Scientist: Which surface does this 63-residue minibinder cover? Its target is a CBS domain-containing protein from Betaproteobacteria.

Target: MSTVKTIIDKKTNTIFSVTSTEPVENVLKVMRDHRVRAVLVIDNGALTGIVSQGDCAIKVLLPHDNPAQVTVSKIMTSNPLTVTLSNTLDECMAIMVHKHIRHLPVVENNKVVGVVSIGDLVKNIIELQGSQIKFLETYIKGHGA

Starting binder: SEEEELDEEIKALYKEAIKAAKNMPKGRKLIRLLYKAIEILGLDKEDKKMFKKFLKQVIAAAQ

Predicted structure:
């Protein structure tokens, strides 16, 4: 069973974060500089939120607010849903679809160890299922299907 | 547009792959979940191309 650990082990160990009192402009710089679509909010070493590219667009750009003047706390998702290294990719995908979210922080032993995105899940599931489909082809042809 | 054409191709392949996977219930469930993710959450173009390739593989495996 493939798990979140598989994804996290493939990614760099860098976690991109801001504090809740920072301006949203700093979130946008992190997104630009590191090519991420979500940024964690960590206050005093604790995960307090997550800000997505969609949050920036809908909650700052659409109302024509100045991202230099809006604090992260105003637009972030507070106390976001998290998963652990042992969650399966299927579980994460189901959560993302059901809750309409594209990113899940990964927390292990009360520490943030990474983030998984919908893109990460899709890529890894397809790679794993490619192997399973090849096995199934062999099984079907071997049984004279 | 190019992305609209890709979406149309994926939709057609999805319908064919679901039929092809009728005897693979775990595979059908996963195909439905992946397609729902594209429909609800959206995927970038590279991820959509990867999913298109996957659907073609499912169809081929059932033949």
């Amino acid at each position: 069973m493939s798990t979140v650990k598989t994804i996290i082990d493939k990614k760099t160990n860098t976690i991109f974060s801001v504090t809740s009192t920072e301006p949203v402009e700093n979130v946008l710089k992190v997104m630009r500089d590191h090519r991420v679509r979500a940024v964690l909010v960590i206050d005093n070493g604790a995960l307090t939120g997550i800000v997505s590219q969609g949050d920036c667009a809908i909650k700052v750009l659409l109302p024509h607010d100045n991202p230099a003047q809006v604090t992260v706390s105003k637009i972030m998702t507070s106390n976001p849903l998290t998963v652990t290294l042992s969650n399966t990719l299927d579980e994460c995908m189901a959560i993302m679809v059901h809750k309409h979210i594209r990113h899940l922080p990964v927390v292990e032993n009360n520490k943030v160890v990474g983030v998984v995105s919908i893109g990460d899940l899709v890529k890894n599931i397809i790679e794993l299922q490619g192997s399973q489909i090849k096995f199934l082809e062999t099984y079907i042809k071997g049984h004279g299907a | 547009s190019e992305e609209e054409e890709l979406d149309e191709e994926i939709k057609a392949l999805y319908k064919e792959a679901i039929k092809a996977a009728k005897n693979m219930p775990k595979g059908r469930k996963l195909i439905r979940l992946l397609y729902k993710a594209i429909e609800i959450l959206g995927l970038d173009k590279e991820d959509k191309k990867m999913f298109k390739k996957f659907l073609k593989q499912v169809i081929a495996a059932a033949q």

Colleague: A largely hydrophobic, helical patch bordered by charged residues, which the binder meets with helices 2 and 3 and their connecting loop. All structures and outcomes here are computed, and none is measured.

Scientist: Imagine the binder with only Gly42Trp. How does its affinity compare?

Colleague: It is predicted to be lower. This loop glycine makes a backbone hydrogen bond to target Arg102. With tryptophan, no reliable binding arrangement emerges, perhaps because the loop cannot accommodate the bulk.

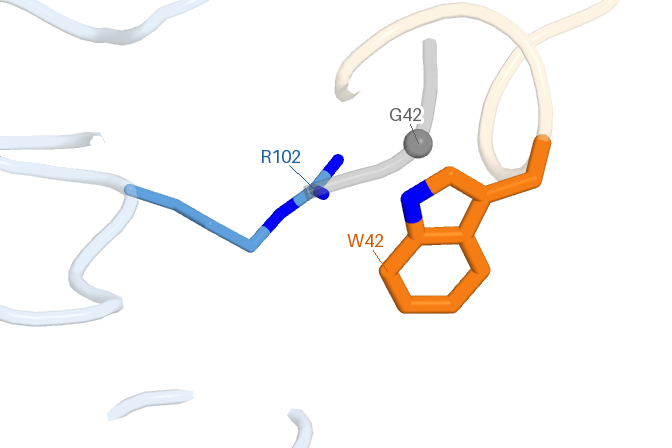
Gly42Trp is overlaid on the earlier pose near target Arg102, with the old residue gray, the new orange and the target's residues blue. In every panel, a dashed line is a polar contact in that particular model; a bond that most other predictions lack is treated as absent in the text.

Scientist: Would Val58Leu make the binder better?

Colleague: Probably not; predicted binding is worse. Val58 in helix 3 rests against target Ile133. The variant's placement is uncertain, but a longer side chain may fit poorly there.

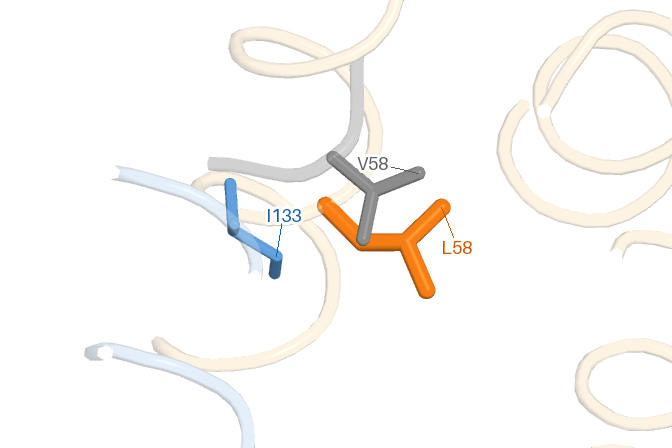
Val58Leu is overlaid on the earlier pose beside target Ile133.

Scientist: With Asp47Gln+Gln57Tyr, do we lose affinity or gain it?

Colleague: Predicted affinity falls. In helix 3, Asp47 grazes target Gly119, while Gln57 brushes target Gly130, Ile133 and Glu137. The new contacts are unresolved, and neither replacement can be blamed alone.

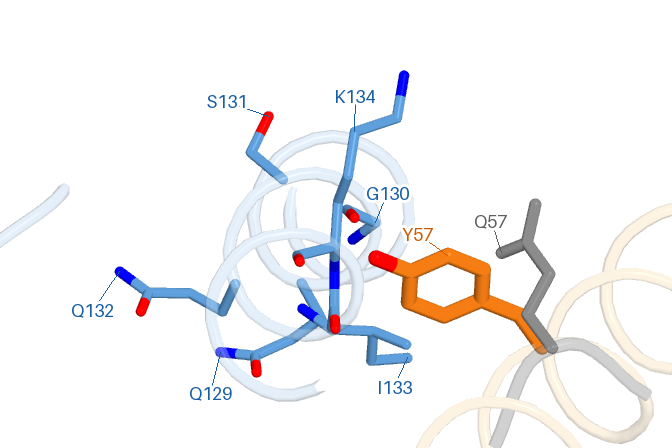
Gln57Tyr is overlaid on the earlier pose near target Gly130, Ile133 and Lys134.

Scientist: How would you classify Leu33Phe?

Colleague: As affinity-reducing, by prediction. Leu33 in helix 2 lies against target Met93. Phenylalanine leaves the complex ill-defined, so a rigid ring may suit this spot less than leucine.

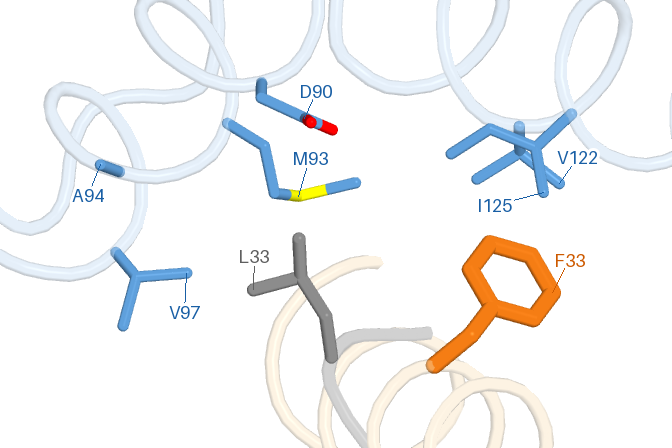
Leu33Phe appears with target Asp90, Met93 and Ala94.

Scientist: What is the expected outcome of Ala61Leu?

Colleague: Binding is likely impaired in the model. Ala61, near the end of helix 3, contacts target Glu137. Leucine's position is unclear, though extra bulk beside that glutamate could be unfavorable.

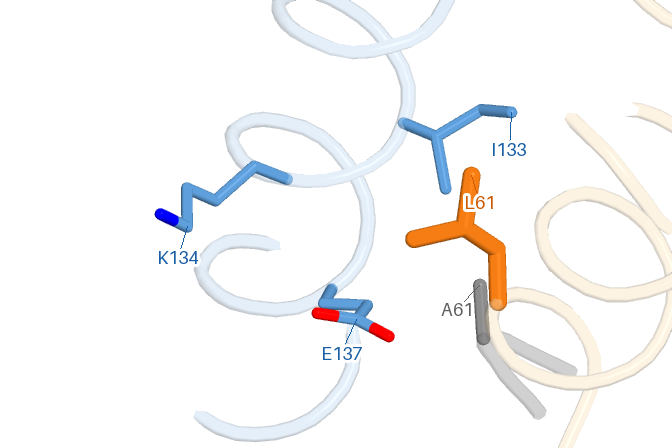
Ala61Leu is overlaid on the earlier pose near target Ile133, Lys134 and Glu137.

Scientist: Suppose someone swaps in Gln57Val. Is that an upgrade?

Colleague: No, a predicted downgrade, with no dependable bound structure. Glutamine only skims the target around Ile133, and valine, which branches close to the backbone, is generally less comfortable in a helix.

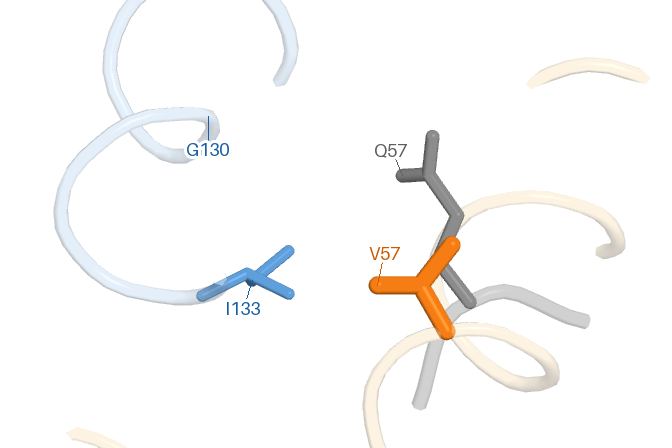
Gln57Val appears with target Gly130 and Ile133.

Scientist: Picture a version differing only by Lys36Met. How does it compare?

Colleague: Its computed affinity is lower. Lys36 in helix 2 leans on target Val97. Methionine seems a reasonable partner for valine, but the variant cannot be placed reliably, so contacts don't explain the loss.

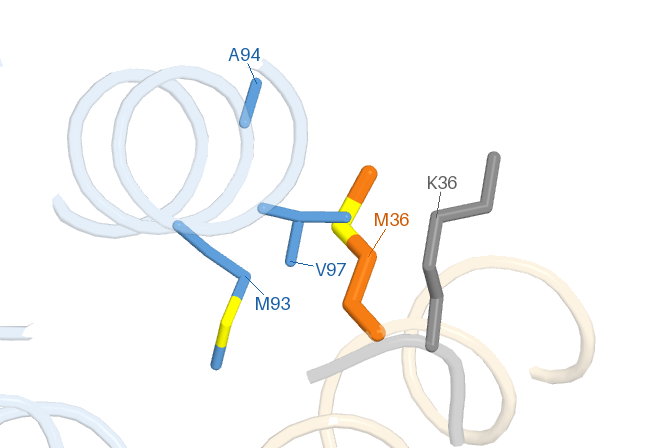
Lys36Met appears with target Met93, Ala94 and Val97.

Scientist: Would Gln57Leu improve things?

Colleague: Probably not; it is predicted to bind worse, and what replaces glutamine's light contacts is unclear. Leucine suits helices yet loses as valine does, suggesting that glutamine's polarity matters here.

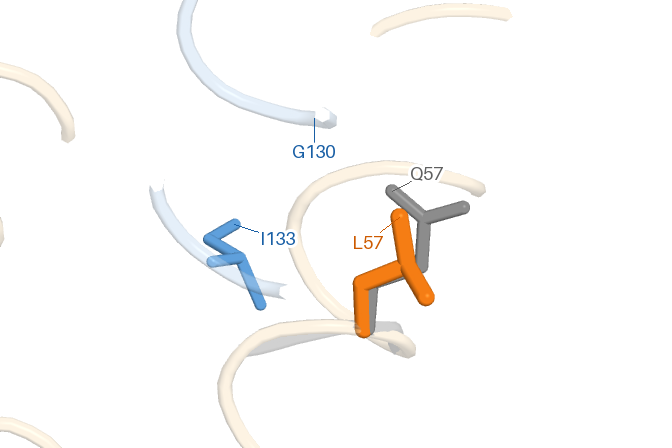
Gln57Leu is overlaid on the earlier pose beside target Gly130 and Ile133.

Scientist: If we make Ala60Arg, is affinity lost, kept or gained?

Colleague: Some is lost, the prediction says. Ala60 in helix 3 just reaches target Glu137. Arginine could in principle pair with that acid, but no trustworthy structure supports it. The starting binder remains the best design so far.

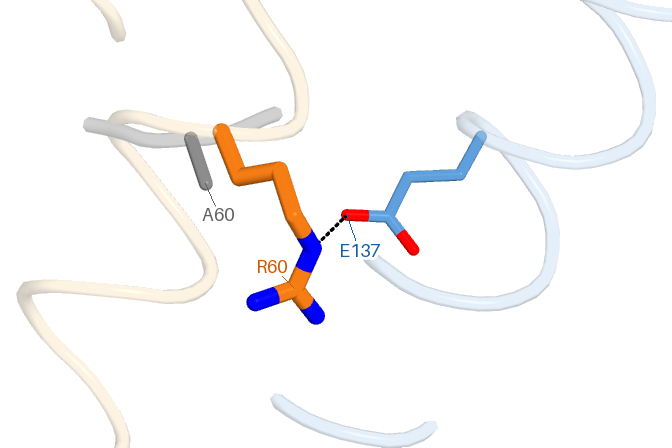
Ala60Arg appears with target Glu137.

Scientist: Is Lys26Tyr enhancing, reducing or neutral?

Colleague: It is predicted to enhance affinity and is carried forward. Lys26 in helix 2 has no consistent partner, whereas tyrosine lightly touches target Met1, Asp90 and Gln129. Binder Lys29 also gains a salt bridge to target Asp90, so the benefit may be partly indirect.

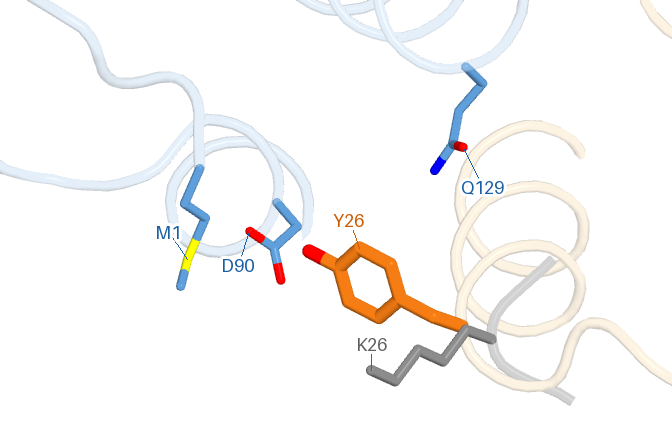
Lys26Tyr appears with target Met1, Asp90 and Gln129.

Scientist: What should we expect from adding Ala37Ile+Asp44Tyr?

Colleague: Greatly impaired binding is predicted, with no settled arrangement. Ala37 in helix 2 sits against target Ile118, and the loop's Asp44 forms a salt bridge with target Arg37. Crowding at the first site or losing the charge at the second could be responsible.

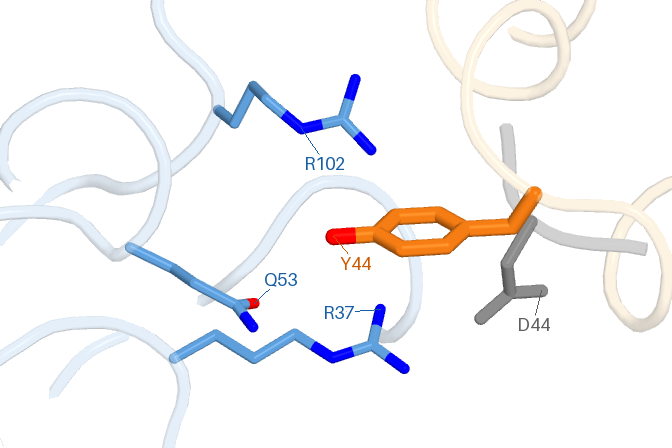
Asp44Tyr is overlaid on the earlier pose near target Arg37, Gln53 and Arg102.

Scientist: Would swapping in Gly42Tyr+Phe54Ile be an upgrade?

Colleague: No, a large predicted downgrade. Gly42 bonds to target Arg102, and Phe54 in helix 3 covers target Ile126, Gln129 and Ile133. The new contacts are uncertain. A ring at position 42 recalls the tryptophan result, but either replacement could contribute.

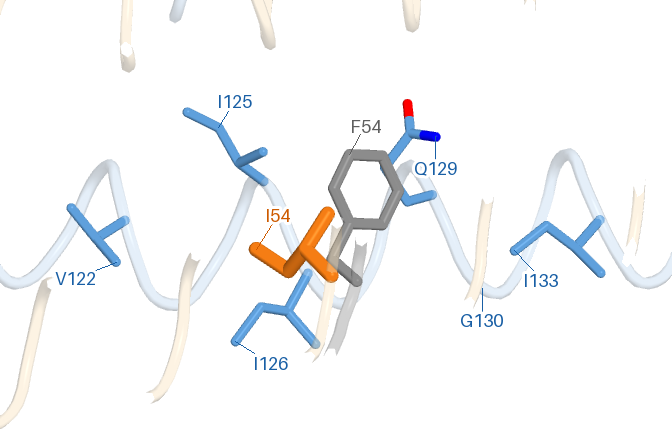
Phe54Ile appears with target Ile126, Gln129 and Ile133.

Scientist: Imagine the best design so far with just Gly27Leu added. How does affinity compare?

Colleague: It is predicted to be far higher, and leucine stays. Gly27 in helix 2 scarcely meets target Gln129, while leucine reaches target Ile133. Added hydrophobic contact and a steadier helix may explain the gain, even though binder Leu34 loses its packing with target Ile125, and binder Val58 with target Ile133.

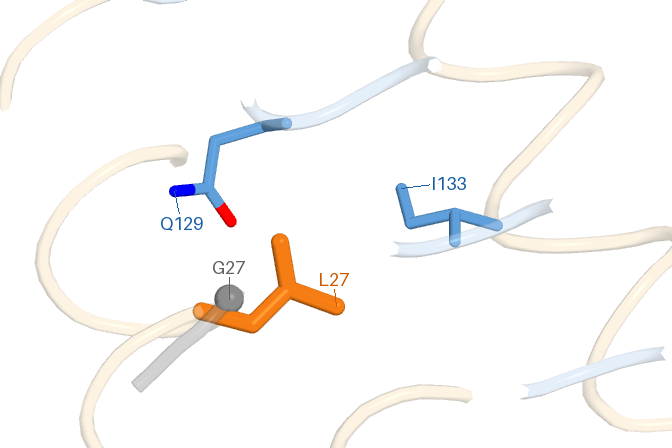
Gly27Leu appears with target Gln129 and Ile133.

Scientist: Would Ala61Lys make that design better?

Colleague: Probably not; modelled binding is worse. Ala61 now brushes target Ile133, Glu137 and Lys141. Lysine settles against Ile133 while binder Leu27 loses that contact, so it may displace a more useful partner.

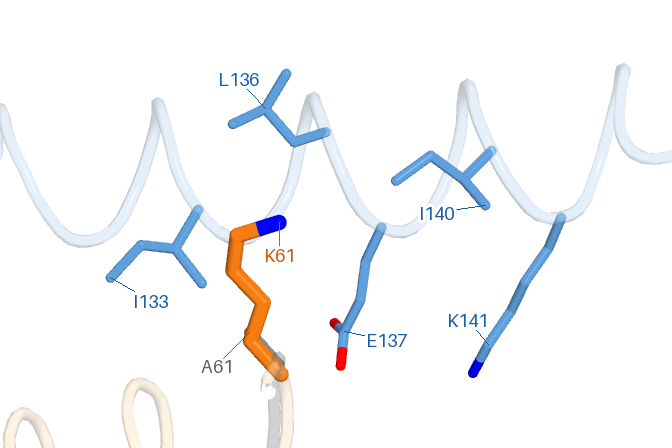
Ala61Lys appears with target Ile133, Glu137 and Lys141.

Scientist: With Ile40Asn+Gly42Asp, do we gain affinity or lose it?

Colleague: Predicted affinity falls sharply. Ile40 in helix 2 presses against target His100, whereas asparagine only grazes target Val97 and His100. Asp42 keeps the backbone hydrogen bond to target Arg102, but binder Leu43 loses its packing against target Val122. Poorer hydrophobic packing is a plausible cause, though the replacements' effects aren't separated.

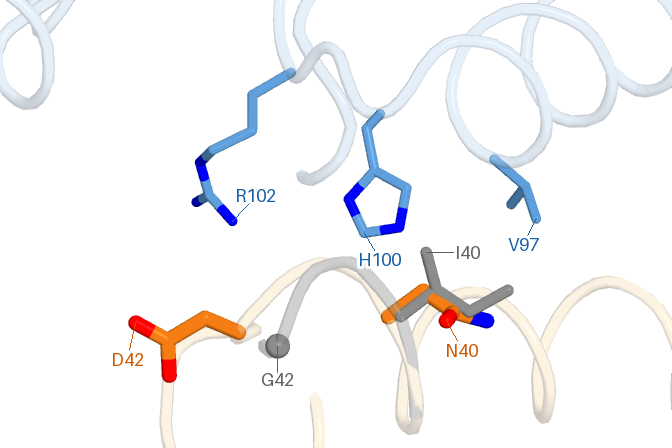
Ile40Asn+Gly42Asp appears with target Val97, His100 and Arg102.

Scientist: How would you classify Leu34Ile+Phe54Leu?

Colleague: As affinity-enhancing in the prediction, so both are kept. In helix 2, Ile34 retains leucine's contacts with target Met93 and Val122 and adds Ile126. Leu54 holds target Ile126 and Gln129 but gives up Gly130 and Ile133. Elsewhere, binder Tyr26 gains a hydrogen bond to target Asp90, binder Leu30 gains packing against target Ile125, and binder Leu27 shifts from target Ile133 to Gln129. The pair may let the helices seat better.

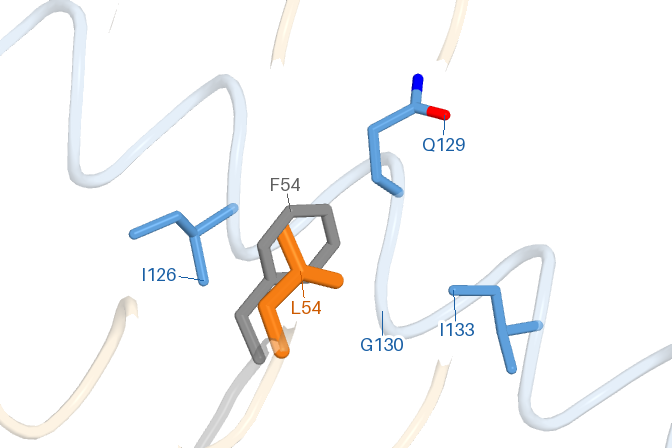
Phe54Leu appears with target Ile126, Gln129, Gly130 and Ile133.

Scientist: What is the expected outcome of Leu54Phe+Ala60Lys?

Colleague: Predicted binding is comparable, and neither is carried forward. Phenylalanine regains target Ile133 alongside Ile126 and Gln129, while binder position 60 has no lasting contact either way. This hints that Ile34 matters more in the preceding gain, although Ala60Lys clouds the comparison.

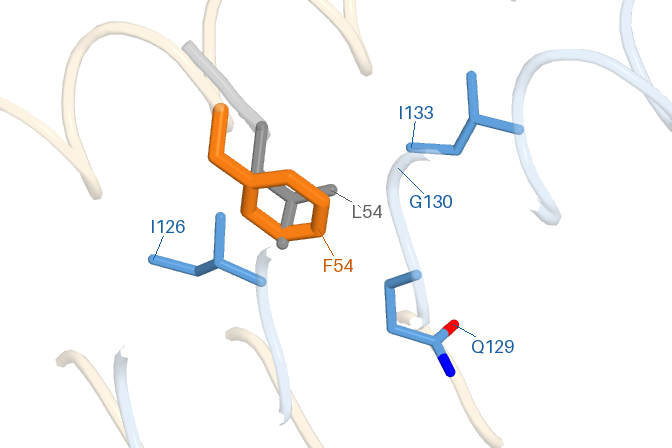
Leu54Phe appears with target Ile126, Gln129, Gly130 and Ile133.

Scientist: Which design is best overall?

Colleague: Lys26Tyr+Gly27Leu+Leu34Ile+Phe54Leu, which is predicted to bind far better than the start. Its sequence is: SEEEELDEEIKALYKEAIKAAKNMPYLRKLIRLIYKAIEILGLDKEDKKMFKKLLKQVIAAAQ

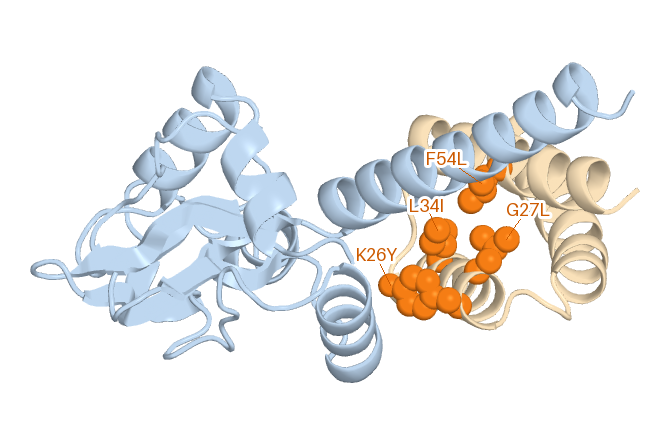
The final complex shows the target in pale blue and the binder in pale orange, with side chains that differ from the start as orange spheres.

Scientist: So what does this target want from a binder?

Colleague: The predictions favor a hydrophobic face with polar edges. Binder Leu30, Leu33, Ile34, Ala37, Ile40, Leu41 and Leu43 cover the target patch around Met93, His100, Ile118, Val122 and Ile125, while binder Met50, Phe51 and Leu54 gather around target Ile126. The clearest individual gains come from tyrosine at binder position 26 and especially leucine at 27. Position 54 appears to accept leucine or phenylalanine.

At the edges, binder Tyr26 and Lys29 engage target Asp90, and binder Asp44 and Asp47 pair with target Arg37 and Lys123, respectively. Binder Leu41 and Gly42 make backbone hydrogen bonds to target Arg102.

The predictions also favor keeping the binder's Lys36, Gly42 and Gln57, and avoiding extra bulk at positions 33, 58, 60 and 61. With less certainty, because those replacements come in pairs, they argue against enlarging Ala37, making Ile40 polar, or removing the charge from Asp44 or Asp47.